Client: Which part of the target's surface does this minibinder cover? The target is the HTH arsR-type domain-containing protein from Eubacteriales, and the two starting sequences are these.
Target sequence: MYNRCEQRGKPCRLSIIKRKSRSDIICPTLTELSDLFSVLSDSTRIKILSAICISEMCVGDLSEMLDMNQTTVSHQLKILRSTGVVTARRDGKTIYYSLANMIIPEIMRFGTLYLGYY
Starting binder sequence: METEREREREREERREAIALVKAAKRLFEERGPEAREEVLRRIERLAEKHGGDQQLELALLLILADPFEKVERRARQ

Structure prediction before any mutation:
Amino acid sequence: MYNRCEQRGKPCRLSIIKRKSRSDIICPTLTELSDLFSVLSDSTRIKILSAICISEMCVGDLSEMLDMNQTTVSHQLKILRSTGVVTARRDGKTIYYSLANMIIPEIMRFGTLYLGYY
Amino acid sequence: METEREREREREERREAIALVKAAKRLFEERGPEAREEVLRRIERLAEKHGGDQQLELALLLILADPFEKVERRARQ
């Protein structure tokens, strides 16, 4: 229910959304937003994403860095890929995974700021 | 040409980060809480080497969060 964006007090953050008219407004679904946060709500996935934030990595790199077996890494990469958080590219016989959107590191940084770690 | 230099720099950073994480885990295993400051110094030095890269520093802290928390818990005992 859209009922508070234009209330007094705080300006509506939808002002960063480019608008031409009301018929042009594109609203995200709560399901899409919830799915994004669900992907980030797992500490194993946070570790994998943190590693990928440093550089693209293959399953071997992640397994070695995080001391995780390759089956676990592959399973988590499937989840991250199916939700659109990471993307894959093939380089010869190796598949490298990278962030599909560079906003992910900023989301994690703001999370740590909220928690008071800096 | 510039793209290839960026890719080589990224590969070097990847190798360095993996090595740091492995070394940090060994230091925690061998020295327990005493390793905390040395691991933090290594993270800071690596980030400084790469232009004060705060994203690199945060990523390494998150990857090593469980080891750090484990040694902090032991130090309180």
């Amino acid at each position: 229910m859209y009922n508070r964006c234009e209330q007094r007090g705080k300006p509506c953050r939808l002002s960063i959304i480019k608008r031409k008219s009301r018929s042009d407004i594109i609203c995200p679904t709560l399901t899409e937003l919830s799915d994004l946060f669900s992907v980030l709500s797992d500490s194993t996935r946070i570790k994998i994403l943190s590693a990928i934030c440093i550089s693209e990595m293959c399953v071997g790199d992640l397994s070695e860095m995080l001391d995780m077996n390759q089956t676990t890494v592959s399973h988590q990469l499937k989840i991250l890929r199916s939700t659109g958080v990471v993307t894959a590219r093939r380089d010869g016989k190796t598949i490298y995974y990278s962030l599909a959107n560079m906003i992910i590191p900023e989301i994690m940084r703001f999370g740590t700021l909220y928690l008071g770690y800096y | 040409m510039e793209t290839e230099r960026e890719r080589e720099r990224e590969r070097e950073e990847r190798r360095e980060a993996i090595a740091l994480v492995k070394a940090a885990k060994r230091l925690f295993e061998e020295r327990g809480p005493e390793a905390r400051e040395e691991v933090l110094r290594r993270i800071e030095r690596l980030a400084e080497k790469h232009g004060g890269d705060q994203q690199l520093e945060l990523a390494l802290l998150l990857i090593l969060a469980d080891p750090f928390e484990k040694v902090e818990r032991r130090a309180r005992q």

Consultant: It covers a patch built mostly from target helices and the loops beside them. The middle is greasy: Ala51, Ile54, Met65 and Leu66. Charged residues surround it, with Asp61 and Glu64 on one side and Lys47 and Arg109 elsewhere, while Pro105, Thr112 and Tyr118 extend the patch. The binder meets it with its helices 1 and 3; helix 2 makes no listed contact. Both the structures and the binding outcomes we discuss are computed, and none has been measured. The starting design is the first reference.

Client: Take K25E first. In the reference, the binder's Lys25, on helix 1, uses its side chain to hydrogen-bond the backbone of the target's Leu66. What happens when the charge flips?

Consultant: There is no clear change in predicted binding, so the reference stays as it is. Glu25 loses that hydrogen bond and only grazes the target's Met65. Nearby, the binder's Lys22 gives up its salt bridge with the target's Glu64 for a hydrogen bond to that residue's backbone. A likely reading is that position 25 sits at the edge, where one polar contact counts for little.

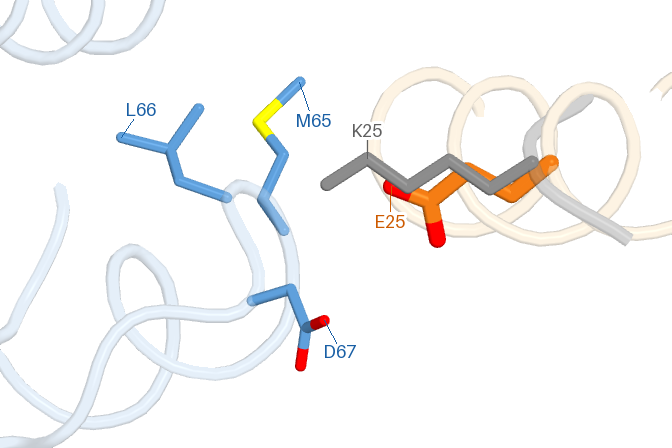
Close-up of K25E, with the old side chain in gray, the new one in orange and the target's Met65, Leu66 and Asp67 in blue. In every panel, a dashed line is a polar contact in that particular model; only those that persist from model to model count as bonds in the text.

Client: Next is P67E, near the end of the binder's helix 3. Pro67 has no steady contact with the target. Can a swap there matter?

Consultant: This variant is predicted to bind more tightly, a plain gain, and P67E is carried into the reference. Yet Glu67 has no steady target contact either, so the contacts don't explain the result. One possibility is an effect within the binder itself, since glutamate suits a helix better than proline does.

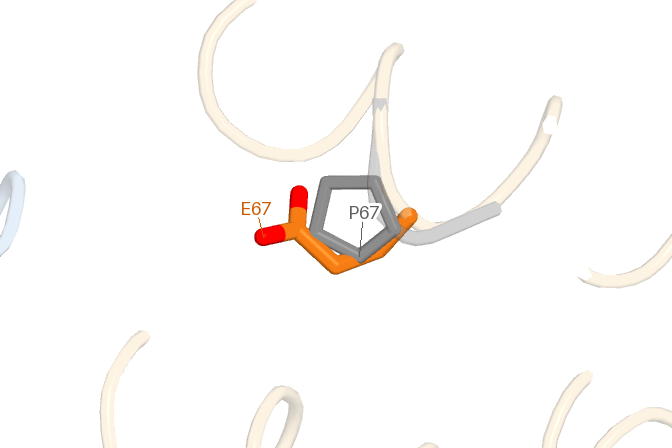
Close-up of P67E; no target residue is close enough to be drawn.

Client: Now R7K + I18F, both on helix 1. Arg7 forms a salt bridge with the target's Glu56 but lies near Arg89, a like charge. Ile18 nestles against Asp61, Glu64 and Met65. Does a larger aromatic ring help at 18?

Consultant: The pair is predicted to diminish binding, and the reference is kept. Lys7 finds no steady partner. Phe18 keeps all of Ile18's contacts and adds Met57, but the binder's Arg14 loses its hydrogen bond to the backbone of Glu56 and its contact with Met57. Perhaps the bulkier ring crowds its neighbors, though this variant alone can't separate the two swaps.

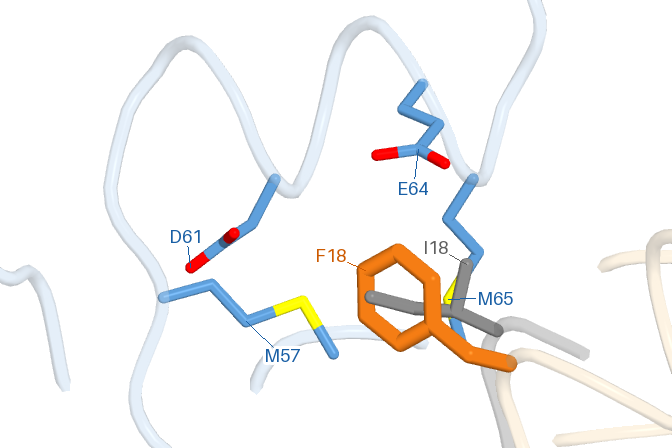
Close-up of I18F, with the target's Met57, Asp61, Glu64 and Met65.

Client: What about two arginines on helix 3, Q55R + L58R? Gln55 hydrogen-bonds the backbone of the target's Cys53 and rests on Pro105, while Leu58 lies against Arg109 and Tyr118.

Consultant: Predicted binding is about level with the reference, which doesn't change. Arg55 has only light contact with Cys53, Met102 and Pro105. Arg58 loses Tyr118 and faces the like charge of Arg109, yet still lies along it. The long carbon chain of arginine may make up for some of the repulsion.

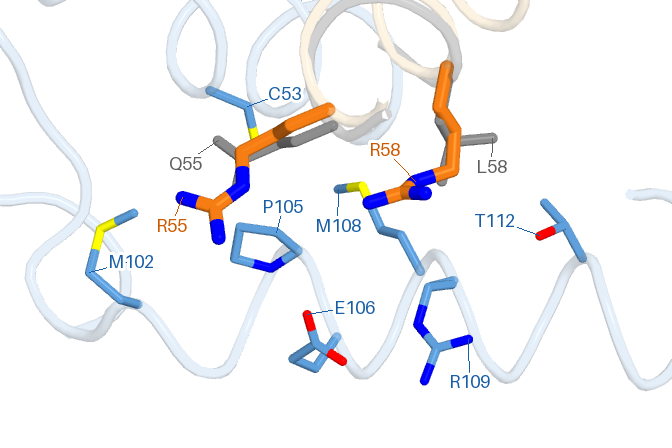
Close-up of Q55R and L58R, with the target's Cys53, Met102, Pro105, Glu106, Met108, Arg109 and Thr112.

Client: Position 18 comes up again in I18R + A59L. Ile18 sits beside two acids, Asp61 and Glu64, so arginine sounds tempting. Ala59, on helix 3, touches Ser50 and Ile54.

Consultant: A large predicted loss, so neither swap is kept. Arg18 does form salt bridges with Asp61 and Glu64, and Leu59 adds Cys53 to Ala59's contacts. Meanwhile, Arg14 loses its own salt bridge with Asp61 and its hydrogen bond to the backbone of Glu56. It looks as though the new arginine competes for an acid that is already paired, while a greasy contact is given up.

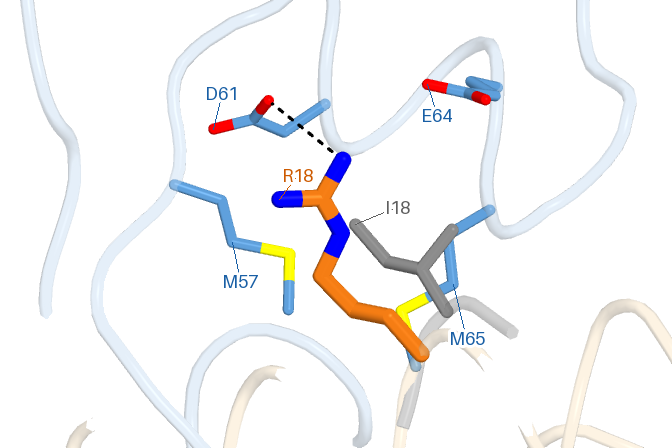
Close-up of I18R, with the target's Met57, Asp61, Glu64 and Met65.

Client: Then R14N + I63V. Arg14 has the salt bridge with Asp61, the hydrogen bond to the backbone of Glu56, and contact with Ser55 and Met57. Ile63, on helix 3, fills the space among Ser50, Ala51, Met65 and Leu66. Both replacements are smaller.

Consultant: This variant is predicted to bind much more weakly, and the reference stands. Asn14 keeps Met57 and a hydrogen bond to Asp61, but not the salt bridge. Val63 still reaches all four of Ile63's partners. Glu13 and Gln55 on the binder also lose their contacts. The lost charge pairing is a plausible cause, though the swaps were made together and the blame can't be assigned.

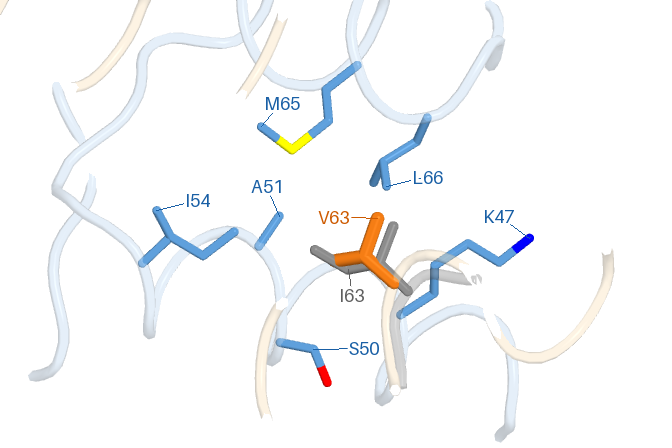
Close-up of I63V, with the target's Lys47, Ser50, Ala51, Ile54, Met65 and Leu66.

Client: And going larger at the same place, with L61V + I63Y? Leu61 touches Tyr118, and Ile63 is in that same greasy pocket.

Consultant: Again, a large predicted loss, and nothing is carried forward. The model doesn't settle on how this binder sits, so no new contacts can be read with any trust. Tyrosine may be too big and too polar for the space Ile63 fills, but L61V could contribute as well.

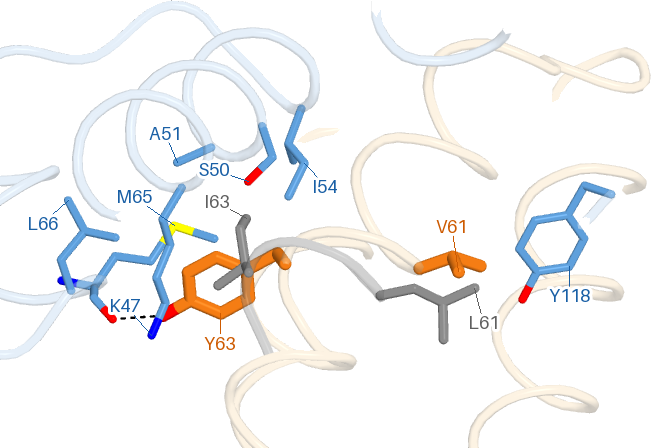
Close-up of L61V and I63Y, with the target's Lys47, Ser50, Ala51, Ile54, Met65, Leu66 and Tyr118.

Client: Q54F + L62E also falls on helix 3. Gln54 has no steady contact, and Leu62 lightly touches Lys47, Ser50, Met108 and Thr112.

Consultant: The pair is predicted to bind more weakly than the reference, which is retained. That is surprising from the contacts alone: Phe54 now lies against Arg109, and Glu62 hydrogen-bonds Ser50 and Thr112. Perhaps those bonds don't repay the cost of taking a charged group out of water, but the role of Phe54 remains open.

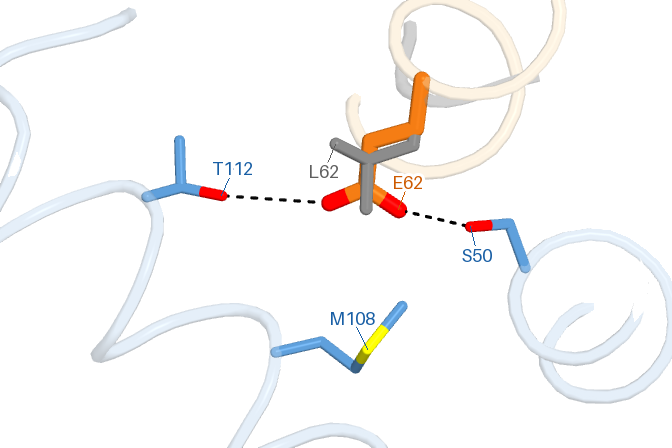
Close-up of L62E, with the target's Ser50, Met108 and Thr112.

Client: D66E is a gentler swap. Asp66, on helix 3, forms a salt bridge with the target's Lys47. Does one more carbon matter?

Consultant: Not noticeably; predicted binding holds steady and Asp66 stays in the reference. Glu66 keeps the salt bridge and also rests against Lys47. The likely reason is simple: either acid supplies the negative charge that Lys47 can pair with.

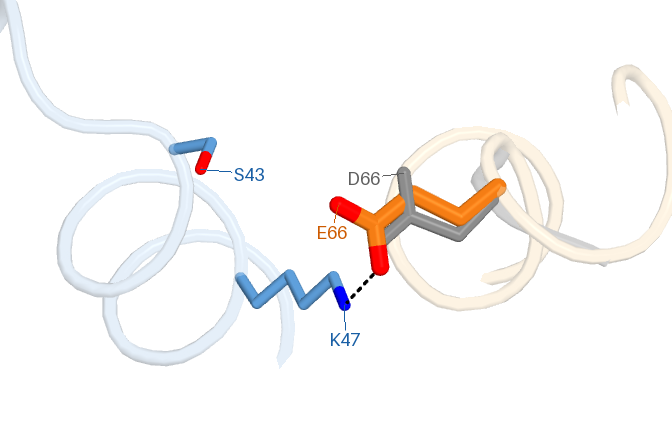
Close-up of D66E, with the target's Ser43 and Lys47.

Client: A17P + E57M puts a proline into helix 1, where Ala17 touches the target's Ile54. Glu57, on helix 3, has no steady contact. What then?

Consultant: The prediction is no clear change, and the reference is unaltered. Pro17 still meets Ile54, and Met57 on the binder finds no steady partner. Around them, Glu13 loses Ile54 and Arg14 loses Ser55, while Glu10 gains a salt bridge with Arg89, Arg15 gains one with Glu64, and Arg14 reaches Tyr96. Those gains and losses may roughly cancel.

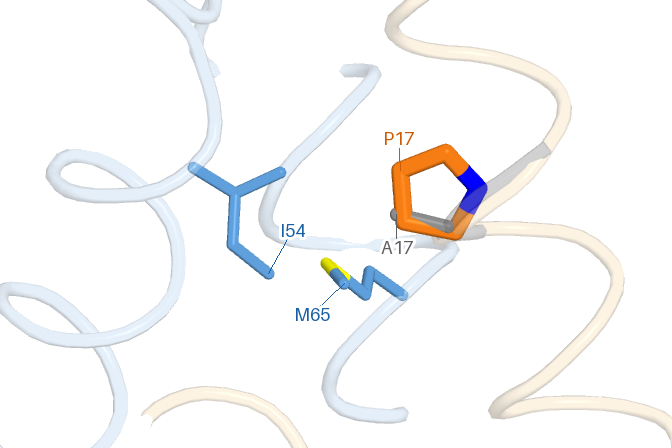
Close-up of A17P, with the target's Ile54 and Met65.

Client: R7K returns, this time as R7K + L62I. Arg7 has its salt bridge with Glu56, and Leu62 has those light touches on Lys47, Ser50, Met108 and Thr112.

Consultant: This variant is predicted to match the reference, so neither swap is adopted. Lys7 again has no steady contact, and Ile62 settles against Ser50. Because R7K is tolerated here, I18F becomes the likelier source of the earlier loss it shared with R7K.

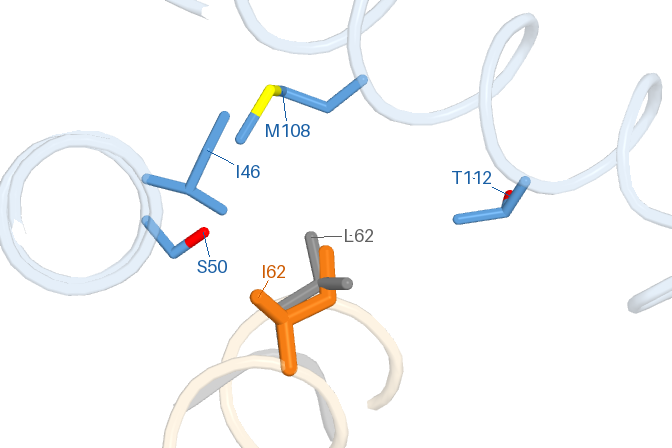
Close-up of L62I, with the target's Ile46, Ser50, Met108 and Thr112.

Client: Consider E13R + L58I. Glu13, on helix 1, lies against Ile54, and Leu58, on helix 3, against Arg109 and Tyr118.

Consultant: A plain predicted gain: both swaps join P67E in the reference. Arg13 keeps Ile54 and adds a side-chain hydrogen bond to its backbone. Ile58 keeps Arg109 but loses Tyr118, and the binder's Leu62 now rests on Thr112. The added hydrogen bond is a reasonable explanation, but the two swaps arrive together, so neither can claim the gain.

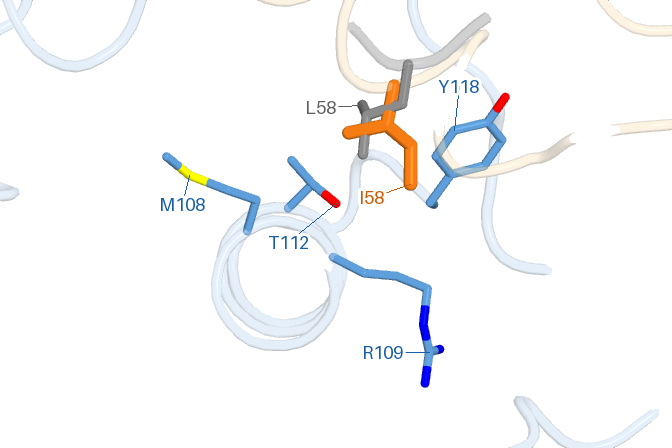
Close-up of L58I, with the target's Met108, Arg109, Thr112 and Tyr118.

Client: Does helix 2 have anything to offer? L40R replaces a leucine that has no steady contact with the target.

Consultant: Predicted binding is essentially unchanged, and Leu40 stays. Arg40 makes no steady contact either, which fits a position away from the interface.

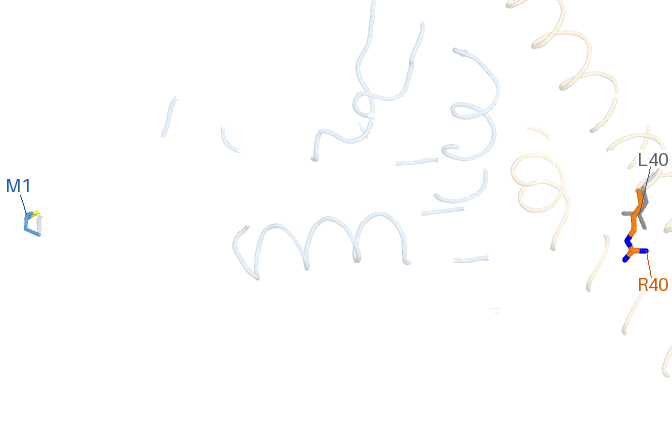
Close-up of L40R, with the target's Met1.

Client: And R36Y, also on helix 2? Arg36 has no steady contact, but tyrosine brings an aromatic ring.

Consultant: The ring finds no steady partner, and the variant is predicted to bind about as well as the reference, which keeps Arg36. A side chain that doesn't reach the target has little chance to change the interface directly.

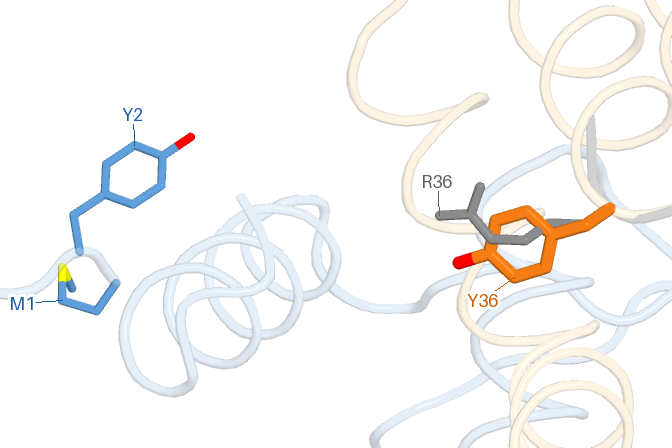
Close-up of R36Y, with the target's Met1 and Tyr2.

Client: A59L appears once more, now as L40M + A59L. Ala59 touches Ser50 and Ile54; Leu40 touches nothing steadily.

Consultant: No clear change is predicted, so the reference remains. Leu59 adds Cys53, and Gln55 gains a hydrogen bond to the backbone of Pro105. Against that, Glu10 loses Ser55, and Ile63 loses Met65 and Leu66. The larger side chain may gain contact locally at its neighbors' expense. Since A59L is tolerated here, I18R is the likelier cause of the large loss they shared, although the reference has changed since then.

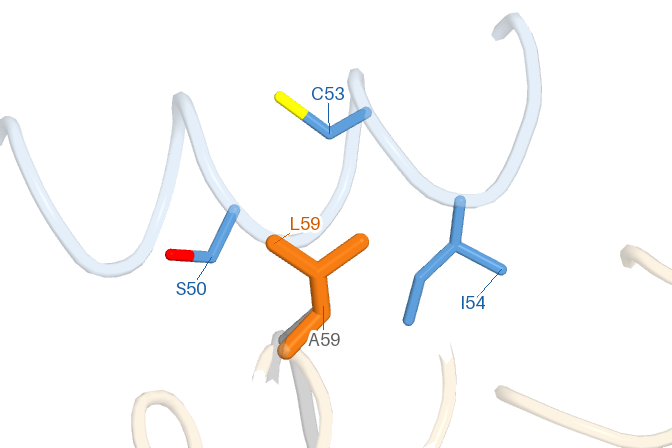
Close-up of A59L, with the target's Ser50, Cys53 and Ile54.

Client: Finally for helix 3, I58L + L62N. Ile58 lies against Arg109 and Leu62 against Thr112. One swap restores the original leucine; the other brings in a polar side chain.

Consultant: The variant is predicted to be on a par with the reference, and neither swap is taken up. Leu58 touches both Arg109 and Thr112, while Asn62 trades Thr112 for a hydrogen bond to Ser50. Each position seems to exchange one modest contact for another.

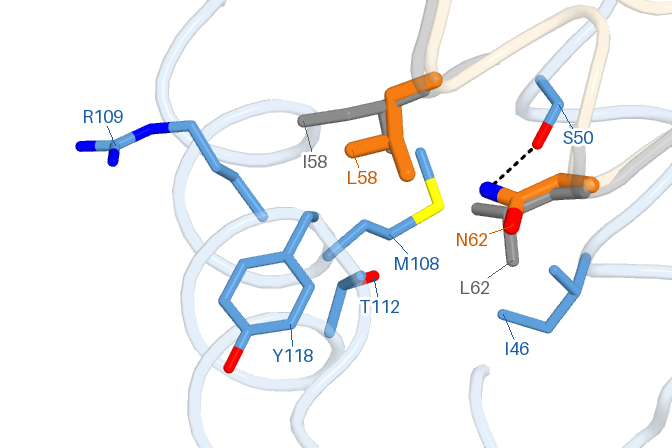
Close-up of I58L and L62N, with the target's Ile46, Ser50, Met108, Arg109, Thr112 and Tyr118.

Client: Which design is the overall best, then?

Consultant: By prediction, it is the starting design with P67E + E13R + L58I.
Final binder sequence: METERERERERERRREAIALVKAAKRLFEERGPEAREEVLRRIERLAEKHGGDQQLEIALLLILADEFEKVERRARQ

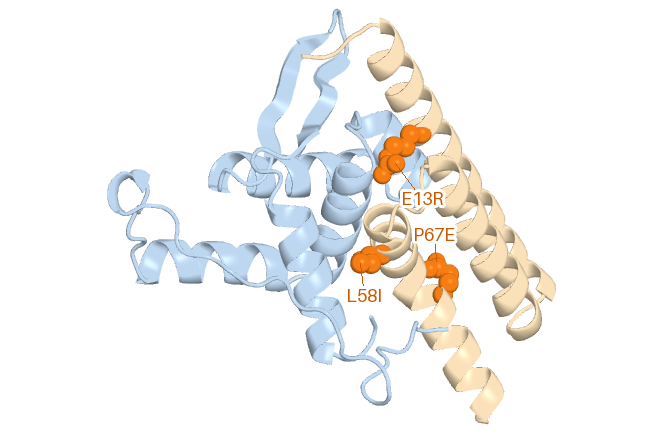
The whole final complex, with the target in pale blue, the binder in pale orange, and the side chains that differ from the start shown as orange spheres.

Client: What does this target want from a binder?

Consultant: The predictions favor a greasy core with well-placed charges around it. At binder position 18, keep isoleucine against Met65; phenylalanine and arginine both appear in weaker variants, and the companion swaps look tolerable elsewhere. At 63, isoleucine is the safest choice for the pocket around Ala51, Met65 and Leu66. Valine and tyrosine both come with large predicted losses, though never alone.

For charge, keep Arg14 facing Asp61, with the caution that its replacement was tested only alongside I63V. Position 66 needs an acid for Lys47, and aspartate or glutamate will do. Arginine at 13 is favored beside Ile54, but its gain is shared with L58I. Position 58 itself is forgiving: leucine, isoleucine and even arginine appear without a predicted loss. Position 62 accepts leucine, isoleucine or asparagine, while glutamate is best avoided, with some doubt because it came with Q54F.

Lysine 25 can be replaced, and the helix 2 swaps bring no predicted gain. P67E is favored even without a target contact, a reminder that contacts don't tell the whole story. Above all, avoid putting a charge into the greasy core just because an opposite charge is nearby: at position 18, new salt bridges come with a large predicted loss.